Designing a minibinder against Trichinella major sperm protein

A methionine on a beta strand, with a proline right after it, gives this site on Trichinella major sperm protein a hydrophobic patch among polar and positively charged side chains. The binder is an 85-residue minibinder with a five-stranded sheet. All structures and binding effects here are computed predictions, not measurements.

Target: MEKNSEEIAVIPKGDIWLNWPCLGDQVTNMQIINTGNRPLAWQLSSNHEERYQFMPSRGSLLGNSSVKVCITVKAFSLEAENLELIDDEIIVQWVEDREQRAKFNPKLFDQAKAKWKSVRVRYNA

Starting binder: GWELISRQNGNDFALFRFRDTDTGDTAAIMFDSGSNNSTYIAADGDVYQFKLARSLDELRAELRDFEVEESFIDAAVEALAAFRA

A model of the two together, with the target as the first chain:
Amino acid sequence: MEKNSEEIAVIPKGDIWLNWPCLGDQVTNMQIINTGNRPLAWQLSSNHEERYQFMPSRGSLLGNSSVKVCITVKAFSLEAENLELIDDEIIVQWVEDREQRAKFNPKLFDQAKAKWKSVRVRYNA
Amino acid sequence: GWELISRQNGNDFALFRFRDTDTGDTAAIMFDSGSNNSTYIAADGDVYQFKLARSLDELRAELRDFEVEESFIDAAVEALAAFRA
């Protein structure tokens, strides 16, 4: 059951594609959309935090609003150039923000079980 | 005051990052022509969004409404004007 994924939509809907080789910083973006009526607090992370940077990386989204996130990928290399071993993901977490704060409140993530979805990052050869 | 430290842009957005030379804090503003939005990311991590301004004067007015520091507003307007030139 994927009730959690219906509140937040991500663009692109599929994987995020970048170019291989990643010899210097690459920049792309994603859009996070609150498709519901309730305000949400959101934050981003990755299973490879050493190479992915997000701006902004967290915030608040009113109902029916969206935010663009700039994704910067630092240069990195792979043993044997095996792109099939890349398992990179960006994780979007969110919780309800009942007080409709303009200011991000990290305590909301301590006080409620966050919903989440992930977006895979792939590299074109 | 606030100094521009980097600019990153893609097909439909530009992100400008700044550092406050007095505190070392960083802040940013993104202009997203694709979604017709601007996003101010304050040093404390707060994120403020507004519609993409049609002029530099409108940008100043929007940032003032969020009580953004004048030195940041000056730096952001200067950076946008230079980018558009």
């Amino acid at each position: 059951m994927e009730k959690n994924s219906e509140e937040i939509a991500v663009i692109p809907k599929g994987d995020i594609w970048l170019n291989w080789p990643c010899l210097g910083d690459q920049v792309t973006n994603m859009q996070i959309i609150n498709t519901g009526n309730r305000p949400l607090a959101w934050q981003l992370s990755s299973n490879h935090e050493e190479r992915y940077q997000f701006m902004p990386s967290r915030g608040s989204l009113l109902g029916n609003s969206s935010v663009k996130v700039c994704i910067t990928v630092k240069a990195f290399s792979l043993e044997a150039e095996n792109l099939e071993l890349i398992d990179d993901e960006i994780i979007v977490q969110w919780v309800e923000d009942r007080e409709q704060r303009a200011k991000f409140n990290p305590k909301l993530f301590d006080q409620a079980k966050a919903k989440w979805k992930s977006v895979r990052v792939r590299y074109n050869a | 005051g606030w100094e521009l430290i980097s600019r990153q842009n893609g097909n439909d957005f530009a992100l400008f990052r700044f550092r406050d030379t007095d505190t070392g804090d960083t802040a940013a503003i993104m202009f997203d022509s694709g979604s017709n939005n601007s996003t101010y990311i304050a040093a404390d991590g707060d994120v403020y969004q507004f519609k993409l301004a049609r002029s530099l004067d409108e940008l100043r007015a929007e940032l003032r409404d969020f009580e953004v520091e004048e030195s940041f507003i000056d730096a952001a307007v200067e950076a946008l004007a230079a980018f558009r030139a």

The starting binder lays its sheet over the target's Met55, Pro56 and Cys70 and forms salt bridges with the target's Lys68. Each variant is compared with the baseline, meaning the best design up to that point.

1. The first variant combines F13Y, S35N and K51P. Binder Phe13, on strand 2, packs against target Asn29 and Cys70, loop residue Ser35 hydrogen-bonds to target Gln31, and Lys51 has no steady contact. Predicted affinity increases, and all three mutations enter the baseline. Tyr13 lies against target Asn29 and Lys68, Asn35 keeps the hydrogen bond and also touches target Ser66, and Pro51 makes no lasting contact. Contacts shift elsewhere too, including a new salt bridge from binder Asp46 to target Lys103, so no single mutation can take the credit.

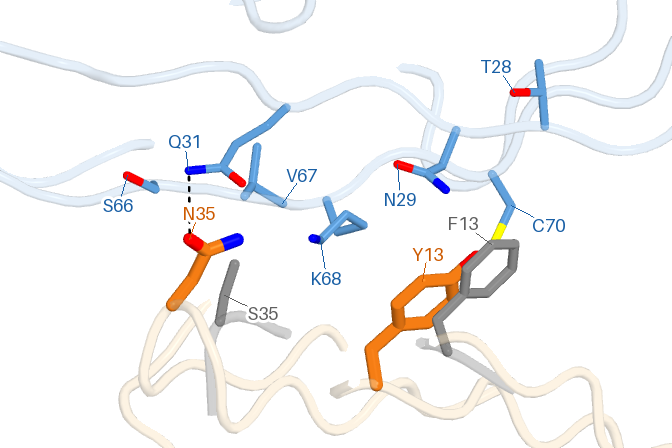
F13Y and S35N near target Asn29, Gln31, Ser66 and Lys68, with old side chains gray, new ones orange and target residues blue. The close-ups each come from a single predicted structure, whose polar contacts are dashed; the text counts only contacts that most of the models share.

2. Next come R17M, G45L and Q49H. Binder Arg17 rests on target Met55, and the backbone of Gly45 hydrogen-bonds to target Arg58. Gln49, on strand 5, hydrogen-bonds to the target's Trp42 and its backbone at Ser60 and Ala102. Predicted affinity decreases sharply, and no reliable pose emerges. Histidine may be unable to reproduce glutamine's side-chain bonds, but either of the other mutations could be responsible.

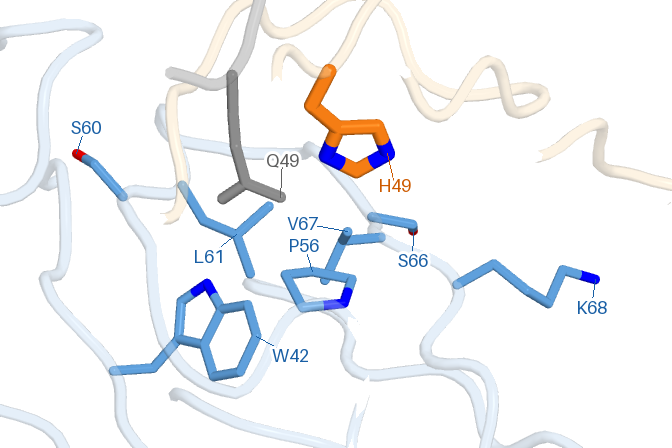
Q49H overlaid on the baseline pose, near target Trp42, Ser60 and Leu61.

3. V47W replaces a strand 5 valine that packs against target Arg58 and shares a backbone hydrogen bond with target Phe104. The result is a large decrease in predicted affinity. The model cannot place this binder with confidence. A plausible reading is that the indole is too bulky for a spot where the two backbones must approach closely.

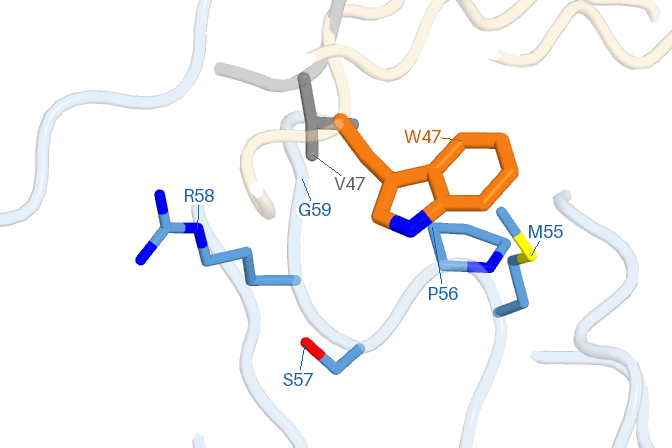
V47W overlaid on the baseline pose, beside target Pro56, Ser57 and Arg58.

4. G45D changes the loop glycine whose backbone bonds to target Arg58. Predicted affinity increases, so Asp45 is carried forward. The backbone bond persists, and binder Ala28 and Met30 now pack on target Met55 while Arg17 leaves it. Negative charge may suit the neighborhood of Arg58, although Asp45 forms no salt bridge.

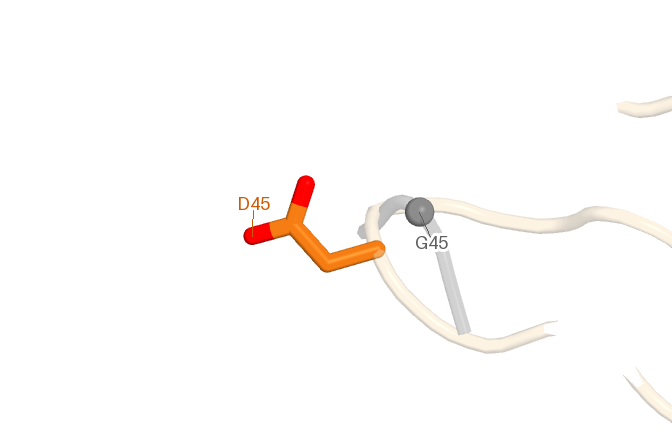
G45D, with the previous binder overlaid on the new pose and no target residue close enough to draw.

5. A28Y puts an aromatic ring on strand 3, where alanine touches target Met55. Predicted affinity decreases. Tyr28 reaches both Met55 and Pro56 on the target, but binder Met30 moves off Met55, and binder Asn35 and Asn36 lose hydrogen bonds to the target. The ring probably takes up room its neighbors need.

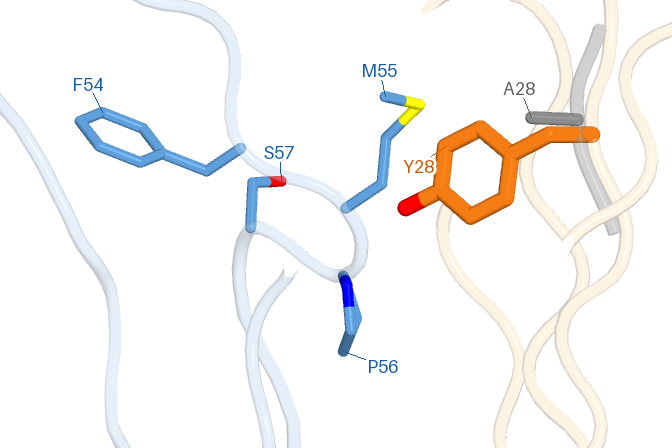
A28Y beside target Met55 and Pro56.

6. This variant pairs L15W with F50D. Binder Leu15, on strand 2, covers target Met55 and Cys70, while Phe50, on strand 5, sits against target Ala102. Predicted affinity decreases steeply, leaving no trustworthy pose. Tryptophan could crowd the hydrophobic patch, and aspartate replaces a nonpolar contact with a charge, but the effects cannot be separated.

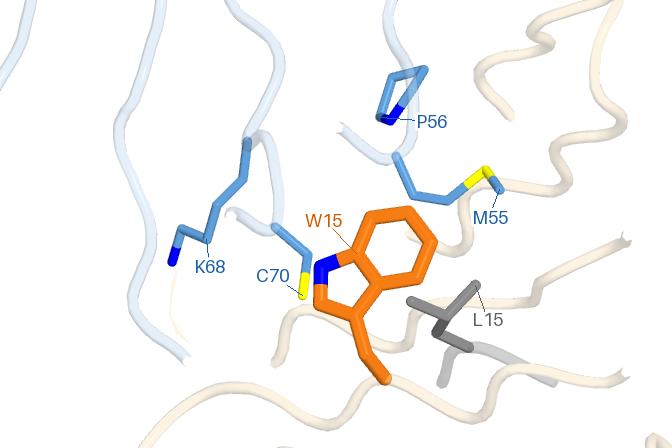
L15W near target Met55, Pro56, Lys68 and Cys70.

7. Y13T and A42W are tested together. Binder Tyr13 packs on target Lys68 and Cys70 in this baseline, and Ala42, on strand 4, meets target Met55. A large decrease in predicted affinity follows, with no dependable pose. Threonine may leave a gap where the ring was, tryptophan may collide with the methionine, or both.

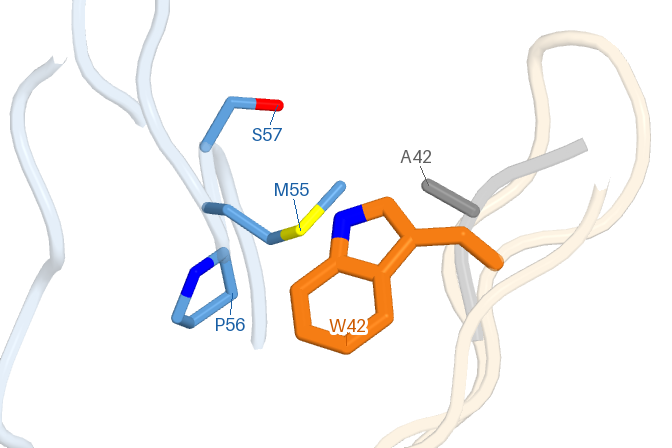
A42W beside target Met55, Pro56 and Ser57.

8. F50R alone replaces the binder phenylalanine that touches target Ala102. Predicted affinity decreases greatly, and the binding pose is uncertain. Together with the variant containing F50D, this suggests that position 50 needs a hydrophobic side chain, whether for the contact or for the binder's own fold. The target's nearby Lys103 may also repel arginine.

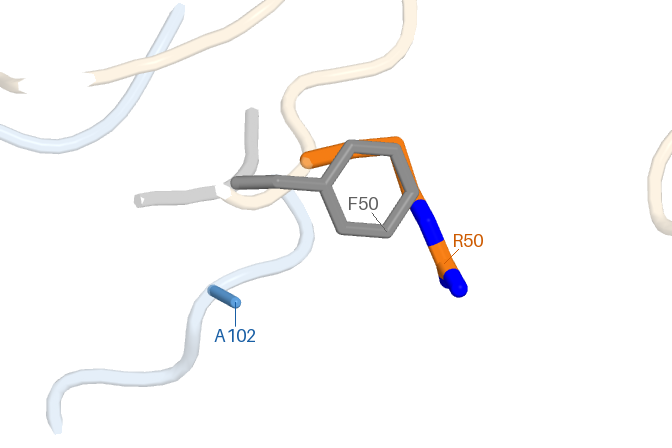
F50R next to target Ala102.

9. Q8L comes with A28S. Binder Gln8, on strand 1, lies against target Val27, and Ala28 against target Met55. Predicted affinity increases, and the baseline takes both mutations. Each new residue keeps its partner, while binder Met30 adds target Pro56 and binder Asn35 hydrogen-bonds to target Ser66. Leucine is a natural match for valine, and serine stays small where tyrosine seemed to crowd, but neither is tested alone.

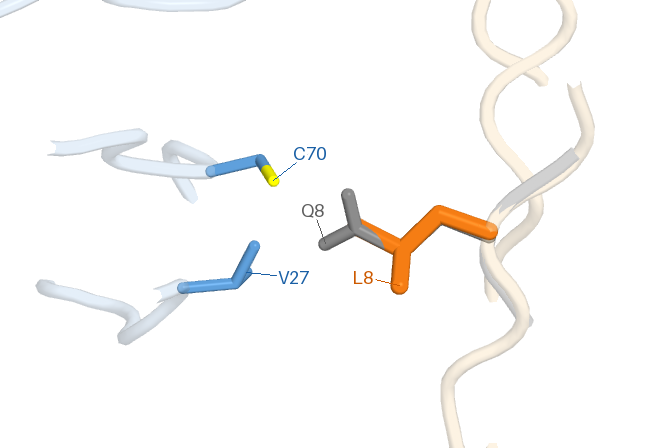
Q8L near target Val27 and Cys70.

10. N36S and Q49D both shorten polar side chains. Binder Asn36, in a loop, touches target Ser66, and Gln49 bonds to the target backbone at Ser60 and Ala102. Predicted affinity decreases heavily, and no convincing pose is found. Aspartate lacks glutamine's reach and its hydrogen-bond donor, which could cost the Ser60 link. Both variants that alter Gln49 fare badly, though both carry other mutations.

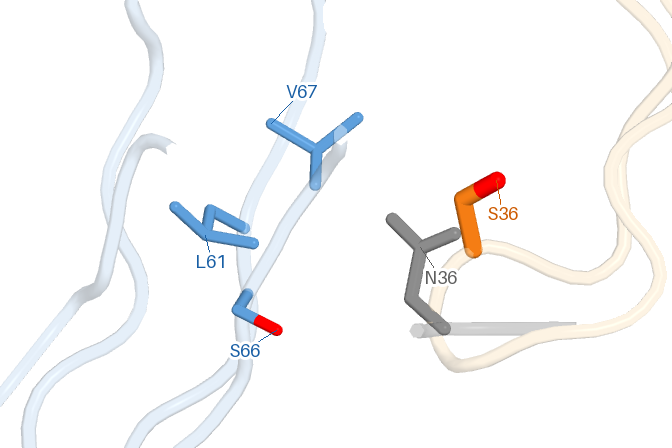
N36S near target Leu61, Ser66 and Val67.

11. D45N turns a carboxylate into an amide at the binder position whose backbone bonds to target Arg58. Predicted affinity decreases sharply, with no reliable pose. The contacts do not explain this, since asparagine can offer the same backbone bond. Lost charge may contribute, but neutral glycine works in earlier baselines, so loop conformation may matter too.

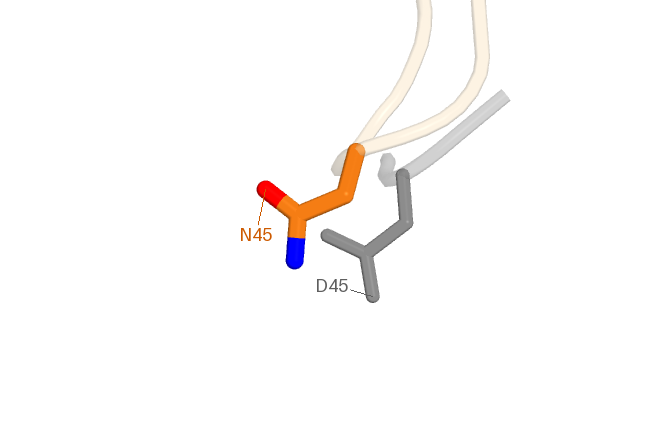
D45N overlaid on the baseline pose, with no target residue close enough to draw.

12. I41S changes a strand 4 isoleucine that only grazes target Met55. Predicted affinity decreases. Ser41 just brushes target Met55 and Pro56, and the binder shifts. Its Asp12 and Asp32 gain salt bridges to target Lys68, but its Met30 loses Met55 and Pro56, and its Tyr13 loses a hydrogen bond to target Asn29. Isoleucine, which favors strands, may support the shape of the binding sheet.

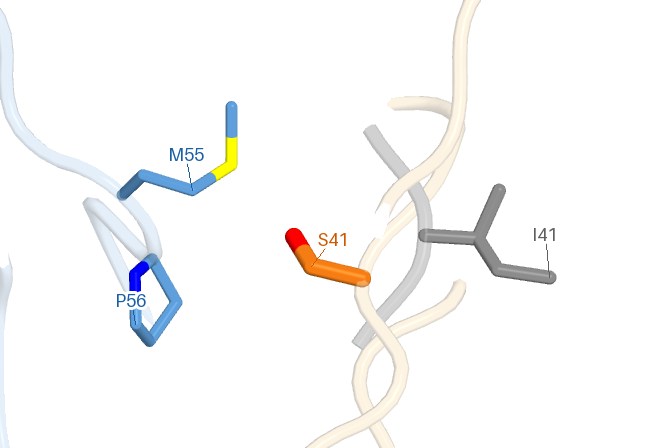
I41S near target Met55 and Pro56.

13. R54I alters a binder loop residue with no steady target contact. Predicted affinity increases, and this variant becomes the baseline. Ile54 makes no lasting contact either, but binder Asp12 gains a salt bridge to target Lys68, Asp32 bonds to that lysine's backbone, and binder Phe66 packs on target Lys103. The effect appears indirect, perhaps through local structure or reduced positive charge on the binder.

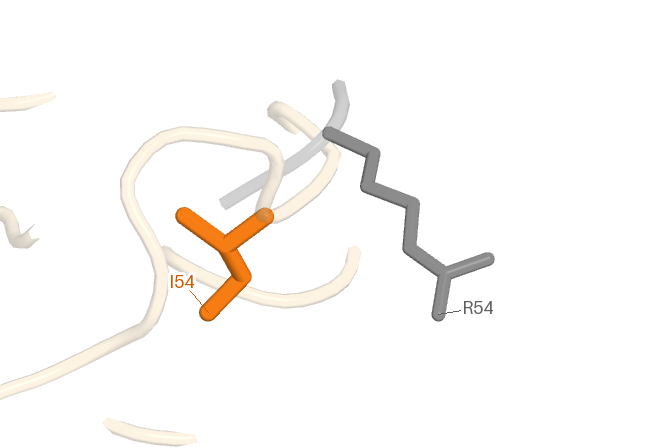
R54I, with the previous binder overlaid on the new pose and no target residue close enough to draw.

14. S71D adds a charge to the binder's second helix, where serine has no regular contact with the target. Predicted affinity is essentially unchanged, so the baseline stands. Asp71 finds no partner either, which suggests that extra negative charge does not help just anywhere.

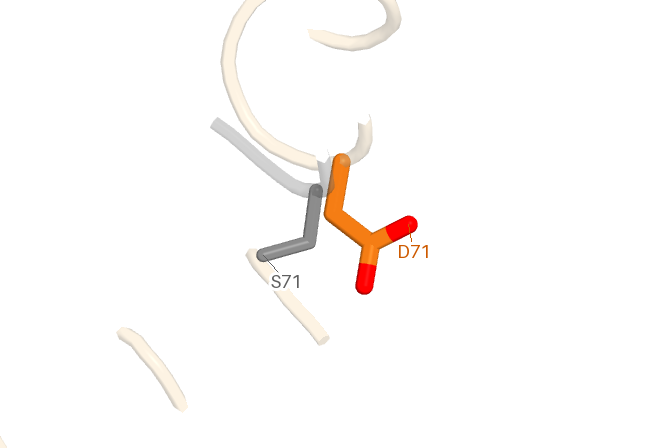
S71D, with no target residue close enough to draw.

15. M30I replaces the strand 3 methionine that spans target Met55, Pro56 and Lys68. The decrease in predicted affinity is large. Ile30 keeps Met55 and Pro56 but misses Lys68. Binder Tyr13 and Asn35 find new contacts, while binder Leu8 loses target Val27, Ala42 loses target Met55, and Arg17 loses its hydrogen bond to target Thr72. A shorter, branched side chain probably cannot follow this surface as flexible methionine does.

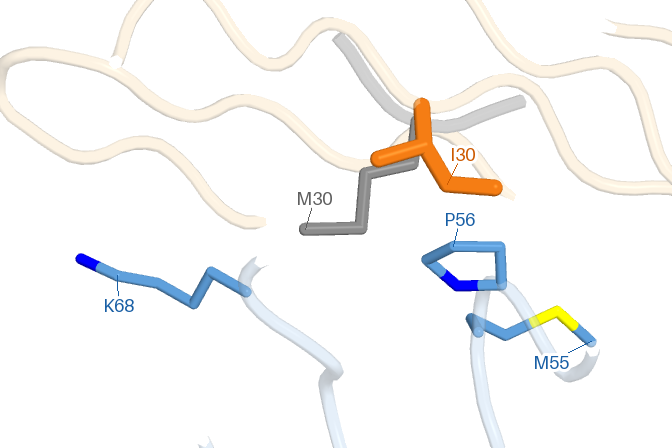
M30I against target Met55, Pro56 and Lys68.

16. D22E and T26S are conservative mutations in a binder loop and strand 3, at positions without steady target contacts. Predicted affinity stays about level, and neither is kept. The new residues also make no lasting contact, which likely explains the indifference.

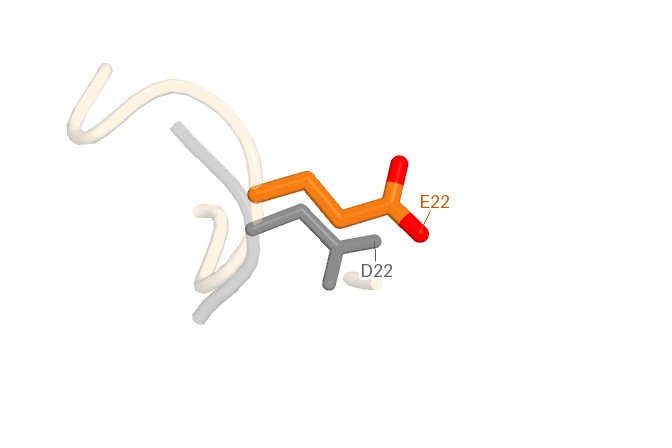
D22E, with no target residue close enough to draw.

The best design overall is variant 13, carrying Q8L, F13Y, A28S, S35N, G45D, K51P and R54I. Its predicted affinity is far higher than that of the starting binder, and its interface is modelled with confidence.

Final binder: GWELISRLNGNDYALFRFRDTDTGDTASIMFDSGNNNSTYIAADDDVYQFPLAISLDELRAELRDFEVEESFIDAAVEALAAFRA

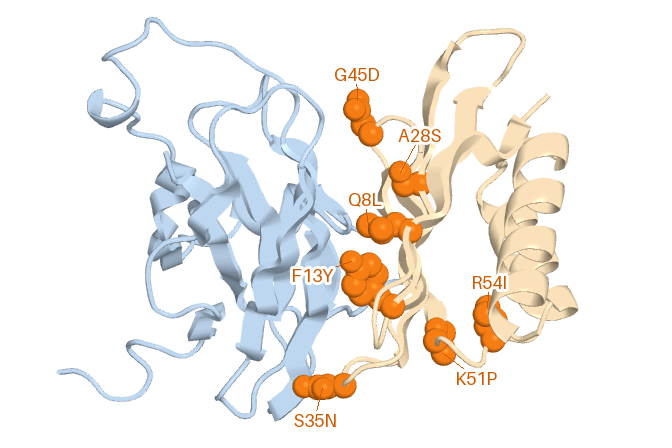
The final complex, with the target pale blue, the binder pale orange and side chains that differ from the start shown as orange spheres.

For this target, the predictions favor a closely fitted cover over its Met55, Pro56 and Cys70. On the binder, that means leucine at 15, flexible methionine at 30 and small residues at 28 and 42, supported by Ile41. Beside this patch, binder Leu8 meets target Val27, Tyr13 hydrogen-bonds to target Asn29, and Asn35 and Asn36 meet target Ser66.

The predictions also favor binder aspartates at the target's basic residues: Asp12 and Asp32 at Lys68, Asp46 at Lys103, and Asp45 with its backbone bonded to Arg58. Binder strand 5 runs along the target's Ala102 to Phe104 and does best with compact Val47, long polar Gln49 and hydrophobic Phe50.

The computed results argue against large aromatics at binder positions 28 and 47, isoleucine at 30, serine at 41, asparagine at 45 and charge at 50. Tryptophan at 15 or 42, threonine at 13 and replacements for Gln49 are also suspect, although they are tested only in combinations.